The target was a phage head closure protein from Clostridium botulinum.

Target sequence: MQNKKQVMQQLARTKNKRIEIIITTENATDEDGFATGEDETVVKTVYANVRSLRGKEFYQASQGQAQDDKIFYINYFEGLTSKDQIKYKGELYNIVAPPTNIDEANKEYEIRARLVKSSG

Starting nanobody, numbered sequentially along the chain: QVQLVESGGGLVQAGGSLRLSCAASGFTNSKYLMAWYRQAPGKQRELVAAISYRGRTNYADFVKGRFTISRGNAKNTVYLQMNSLSVEDTAVYYCATYQKISSTTKDEYWGQGTQVTVSS

The two are predicted to dock like this:
């Protein structure tokens, strides 16, 4: 009973935050694979582990005023790029470096993202 | 001036259907993603369905085939056909559009919302 409860708690802490990925494909192709000359944007909901920077990461980031960046971990899917965006708790984040395919294993992305300040 | 206007909300018996409409104005030759979100009291706003300009659709898991998003002929109107409604679907439903802007400019527009109330 303790082991099952502990495992369930760990799974809940792994990827338990609902986020939206806003994906833009430049010069999107149609159903037949032909380029359309148009960008296409889609949005989908995924679950993430979300953390703040800490320790050395925080200190190094503060030198470029990026200490408030967040790290998102999500399950892998093909086509995620730094041109995509994340929405978390109603706020928009830009992906500020190419997402890391952890160990090149095609299982999990590590994503550094920065809050976008709204003008309106 | 960009405006999104929702309509079609109301009171409906459980098991019933409603069709929501969202009309966008103030765009000229705009090719935007259009989406439906909902927010129940005390809950976070959540994605329900989205449709790209080219017609690619995406649904939240809780929809379970009950709702269908579509675009109108002019592509500035989207619909949400909601079938098999239950009390858990009671919420304010919002139309939204997303556009990626490469920097600090606000990249989303929201309607005022339409109330959907499902009675048992």
């Amino acid at each position: 009973m303790q082991n099952k409860k502990q495992v369930m708690q760990q799974l809940a802490r792994t990827k338990n935050k609902r986020i939206e990925i806003i994906i833009t494909t430049e010069n999107a192709t149609d159903e037949d694979g032909f380029a359309t000359g148009e960008d296409e944007t889609v949005v989908k909901t995924v679950y993430a582990n979300v953390r703040s920077l800490r320790g050395k990461e925080f200190y190094q980031a503060s030198q470029g005023q990026a200490q408030d960046d967040k790290i998102f971990y999500i399950n892998y899917f093909e086509g995620l790029t730094s041109k995509d965006q994340i929405k978390y708790k109603g706020e928009l984040y830009n992906i500020v470096a190419p997402p890391t395919n952890i160990d090149e294993a095609n299982k999990e992305y590590e994503i550094r993202a920065r809050l976008v300040k709204s003008s309106g | 001036q960009v405006q999104l206007v929702e309509s079609g909300g109301g009171l409906v018996q459980a098991g019933g259907s409603l069709r929501l409409s969202c009309a966008a104005s103030g765009f000229t030759n705009s090719k935007y993603l259009m989406a439906w979100y909902r927010q129940a009291p005390g809950k976070q706003r959540e994605l329900v369905a989205a449709i790209s300009y080219r017609g690619r659709t995406n649904y939240a898991d809780f929809v379970k085939g009950r709702f269908t998003i579509s675009r109108g002929n002019a592509k500035n109107t989207v619909y949400l056909q909601m079938n098999s409604l239950s009390v858990e679907d009671t919420a304010v439903y919002y139309c939204a559009t997303y556009q990626k802007i490469s920097s600090t400019t606000k990249d989303e527009y929201w309607g005022q919302g339409t109330q959907v109330t499902v009675s048992s």

All structures and binding outcomes described here were computed rather than measured.

The first step, K100S in the binder's CDR3, conferred no appreciable change in predicted binding relative to the start. Lysine had hydrogen-bonded to the backbone of target K83, whereas serine made no stable contact, suggesting that the bond was dispensable in this design. K100 was retained.

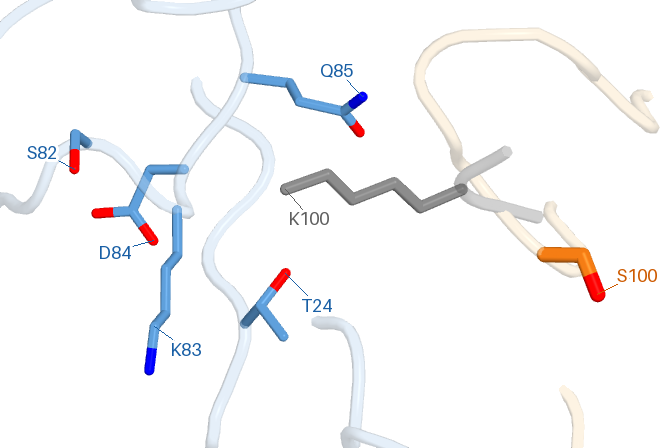
K100S near target T24, K83 and Q85, with the old side chain gray, the new one orange and target residues blue. In every panel, a dashed line is a polar contact in that particular model; some don't hold up in repeat predictions, and the text doesn't count them.

Introduced together, L33E, R54Y and Y98I impaired modelled binding and were dropped. Binder L33 had rested against target T41, V42 and V43, R54 against target D30, T36 and E40, and Y98 against target I22 while hydrogen-bonding to K87. The variant could not be placed reliably, and no single substitution could be blamed.

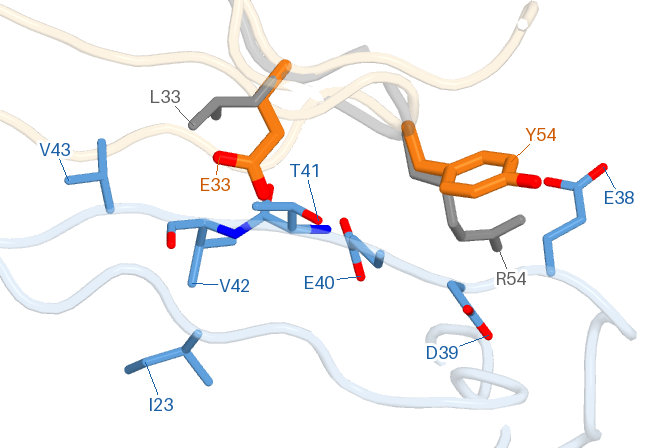
R54Y and L33E overlaid on the earlier pose, with target residues E38 to V43.

Predicted affinity after L33Y alone was reduced, and the pose was uncertain. The target strand from T41 to V43 may have had room for leucine but not for a bulkier aromatic ring. Leucine stayed at this CDR1 position.

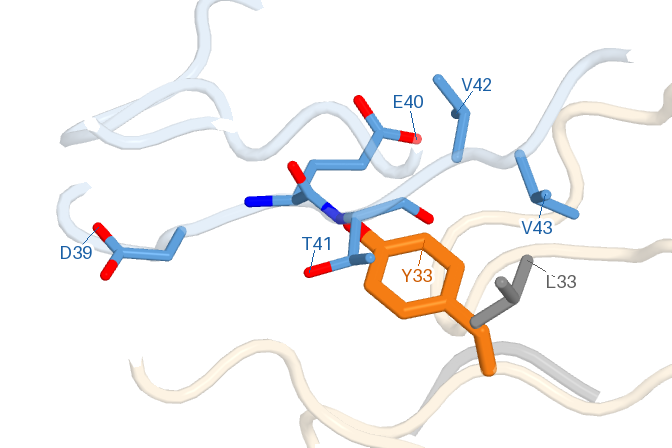
L33Y overlaid on the earlier pose, with target T41, V42 and V43.

Judged against the start, still the best design so far, K31V weakened predicted binding and was rejected. This CDR1 lysine had lain against target E38 and formed a salt bridge with it. No dependable pose emerged, but a short, uncharged valine presumably could not replace that pairing.

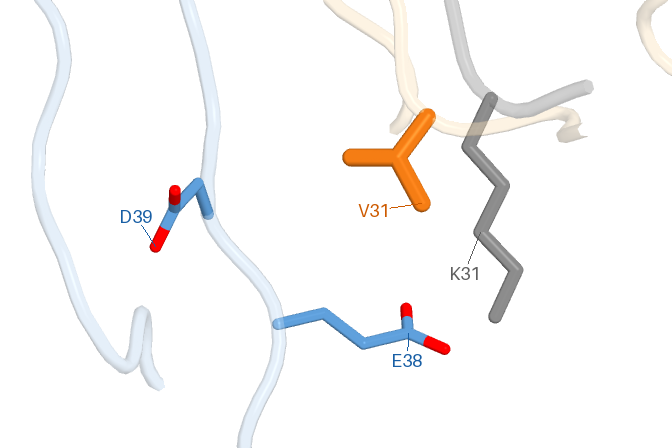
K31V with target E38 and D39.

Swapping K100E, S103Y and E108D into CDR3 impaired computed binding, left the pose unresolved and was not pursued. Previously, binder K100 had bonded to the target K83 backbone, S103 had grazed target N94, and E108 had formed a salt bridge with target K87. Glutamate cannot donate lysine's hydrogen bond and aspartate has less reach than glutamate, although the individual effects were not separated.

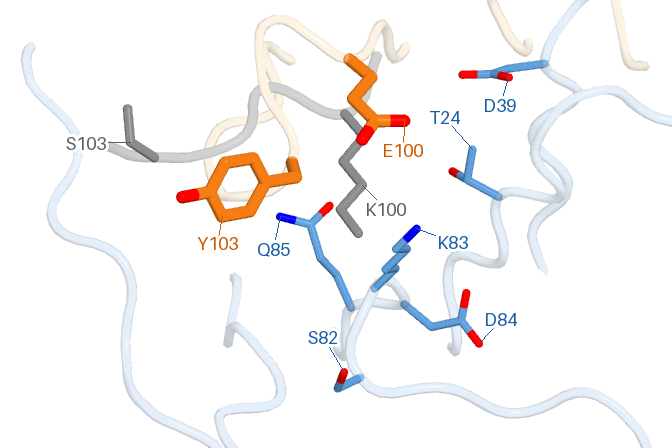
S103Y and K100E overlaid on the earlier pose, with target T24, K83 and Q85.

Expected affinity fell after N58F in CDR2, so the start remained the best design so far. Asparagine had sat against target K44, and the phenylalanine variant had no reliable placement. A ring lacking any polar group may have suited this site poorly.

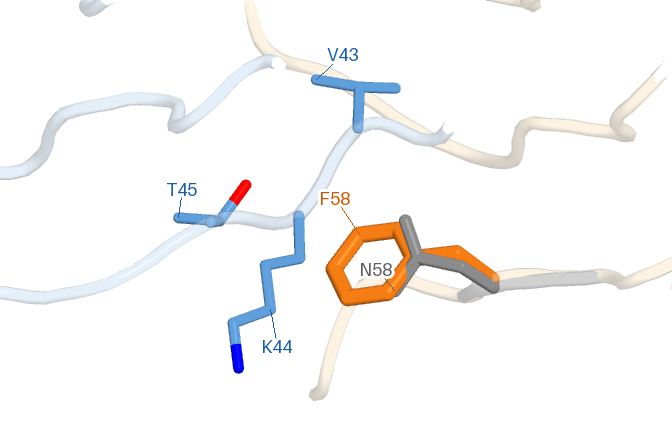
N58F overlaid on the earlier pose, with target V43, K44 and T45.

Compared with the start, K106L in CDR3 conferred improved predicted binding and was carried forward. Lysine had only brushed target S118 and S119, whereas leucine settled against target I22 and L92. Binder K100 also gained contact with target T24. The benefit probably came from covering hydrophobic strand residues with a side chain of like character.

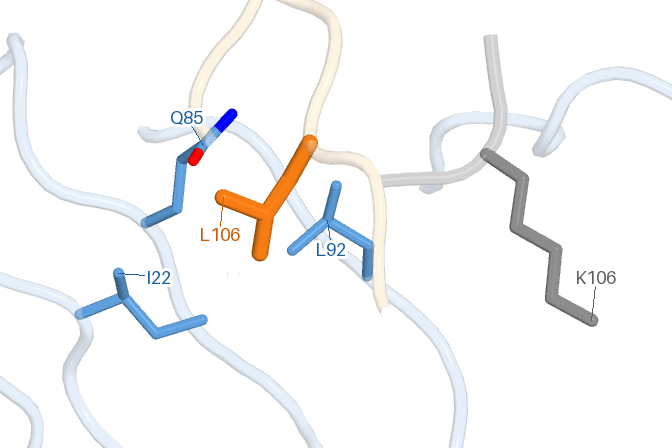
K106L with target I22, Q85 and L92, the previous binder overlaid on the new pose.

Placed in the K106L design, Y98R severely impaired modelled binding and was discarded. This CDR3 tyrosine had made only marginal contact with target K87 in that design, and the variant gave no trustworthy pose, so contacts did not explain the size of the loss. Repulsion between arginine and target K87 was one possibility.

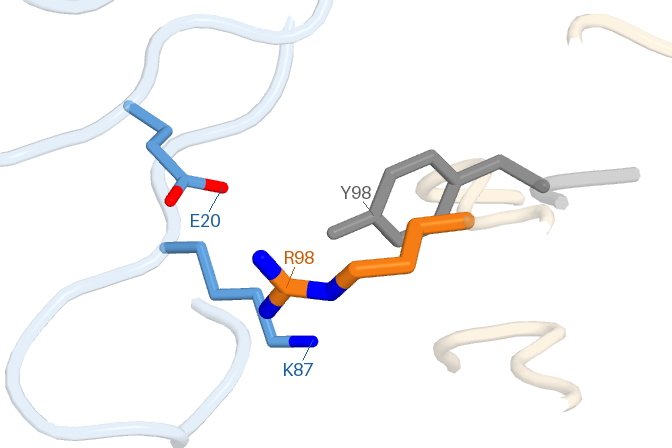
Y98R overlaid on the earlier pose, with target E20 and K87.

Predicted affinity after L33D, N58D and Y98D was greatly reduced, and none was kept. The aspartates replaced the leucine covering target T41 to V43, an asparagine bonded to the target V43 backbone, and the tyrosine beside target K87. The pose was uncertain, but three added negative charges plausibly clashed with a surface bearing both hydrophobic and acidic residues.

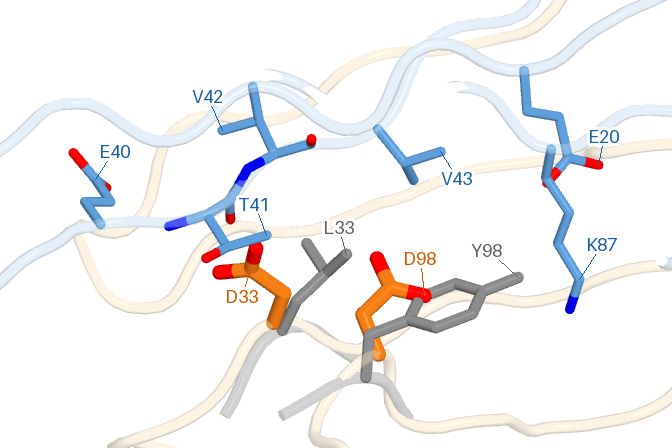
L33D and Y98D overlaid on the earlier pose, with target E20, E40 to V43 and K87.

Against the best design so far, K100R left predicted binding about the same and was not adopted. Arginine preserved the bond to the target K83 backbone and hydrogen-bonded to T24 and Q85. Binder A50 gained contact with target V43, and N58 a bond to target T45. However, binder L47 lost target V43 and L106 lost target L92, which may have offset the gains.

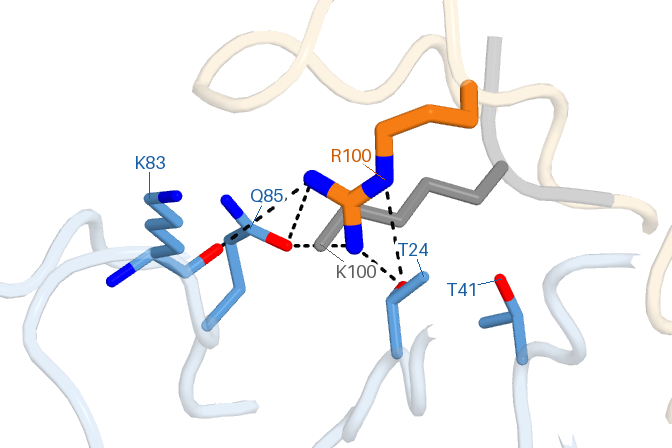
K100R with target T24, T41, K83 and Q85.

At the same position, K100L impaired computed binding, and lysine was again retained. Leucine lost the bond to target K83 and only skimmed T24. Binder L33 also lost contact with target T41, although R54 gained a salt bridge with target E38. Since serine had been tolerated earlier, lysine may have mattered more once L106 was present.

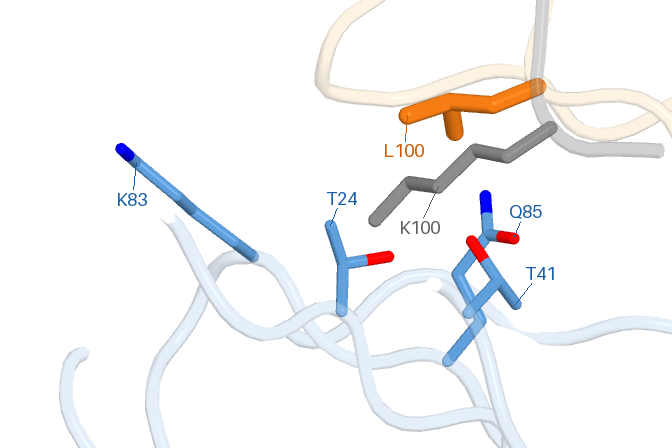
K100L with target T24, T41, K83 and Q85.

Modelled affinity improved after S30R, Y53S and N58Y, and all three were carried forward. Binder positions 30 and 53 made no persistent contact before or after. Y58 exchanged asparagine's bond to the target V43 backbone for packing against V43 and a hydrogen bond to T45. Elsewhere, binder R54 paired with target E38, and Y98 packed against target K87. Tyrosine's hydroxyl might explain the contrast with phenylalanine, but this step did not isolate it.

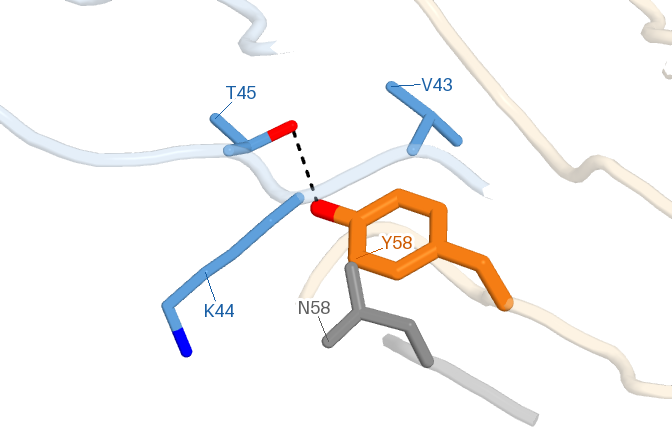
N58Y with target V43, K44 and T45.

Relative to that design, K31R, Y58N and L106R conferred much weaker predicted binding and were rejected. Binder K31 had by then paired with target D39, whereas R31 found no steady partner. N58 bonded to the target V43 backbone and touched K44, but lost T45. R106 still met target I22 and hydrogen-bonded to Q85, but lost L92. Binder L47, R56 and Y98 also lost packing against target E20, E40 and K87, respectively, so the damage may have had several sources.

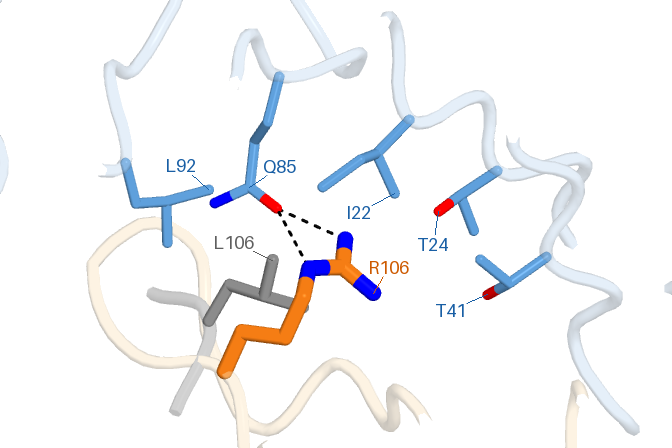
L106R with target I22, T24, T41, Q85 and L92.

Swapped into the best design so far, N29F in CDR1 strongly boosted predicted binding and was kept. Neither side chain contacted the target consistently. Binder Y58 gained packing against target T45 and E108 against target K87, while R56 lost packing against target E40. These shifts did not readily explain so large a gain, which may have reflected an indirect effect on loop shape.

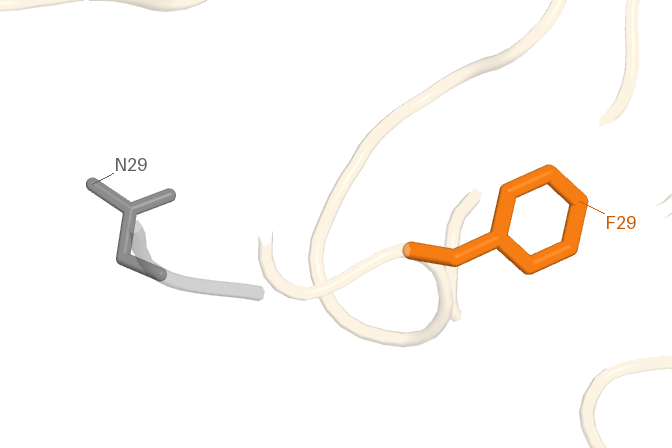
N29F, with the previous binder overlaid on the new pose and no target residue near enough to draw.

Computed affinity dropped sharply after L33A, which gave no reliable pose and was discarded. Alanine was probably too small to cover target T41, V42 and V43. Together with the tyrosine result, this suggested a site closely matched to leucine's size.

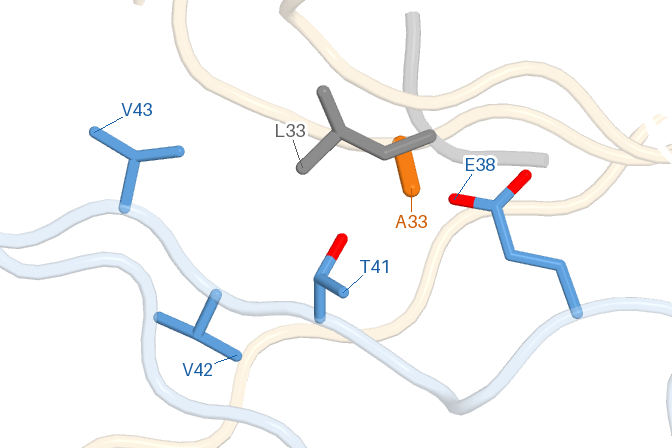
L33A with target E38, T41, V42 and V43.

Judged against the best design so far, K100D diminished predicted binding and was not kept. Aspartate lost lysine's contacts with target T24 and K83, and CDR3 appeared to rearrange. Binder I101 met target T41, and the S102 and S103 backbones bonded to target Q85 and N94. Meanwhile, binder Y98, T104 and L106 lost contacts with target K87, N94 and Q85, respectively. The new contacts apparently did not compensate.

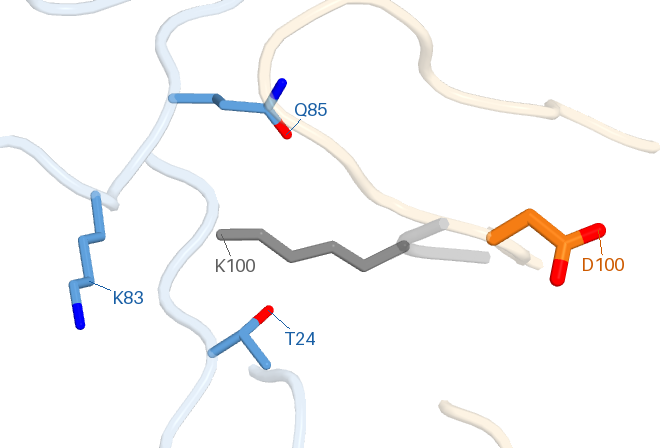
K100D with target T24, K83 and Q85.

The best design overall carried N29F, S30R, Y53S, N58Y and K106L. Its interface was modelled with confidence, and its predicted binding was far better than that of the start.

Final sequence: QVQLVESGGGLVQAGGSLRLSCAASGFTFRKYLMAWYRQAPGKQRELVAAISSRGRTYYADFVKGRFTISRGNAKNTVYLQMNSLSVEDTAVYYCATYQKISSTTLDEYWGQGTQVTVSS

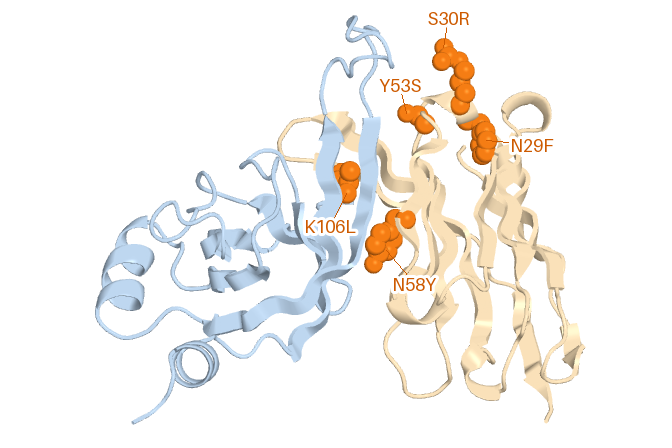
The final complex, with the target pale blue, the binder pale orange and side chains differing from the start as orange spheres.

Overall, the predictions favored a binder that covered the target's strands with well-fitted hydrophobic side chains: leucine at 33 against target T41 to V43, leucine at 106 against target I22, Q85 and L92, and tyrosine at 98 against target I22 and K87. They also favored phenylalanine at 29, despite its lack of direct contact, and lysine or arginine at 100, reaching the target K83 backbone. Tyrosine at 58, beside target K44 and T45, was supported only in combination.

Around this core, the favored model paired binder R30, E46, R56 and E108 with oppositely charged target E38, R18, E40 and K87, and hydrogen-bonded binder Y37 and S52 to target E20 and E40, though none of these was tested alone. The predictions disfavored a much smaller or larger residue at binder position 33, valine at 31, phenylalanine at 58, arginine at 98, leucine or aspartate at 100, and several acidic substitutions across the core at once.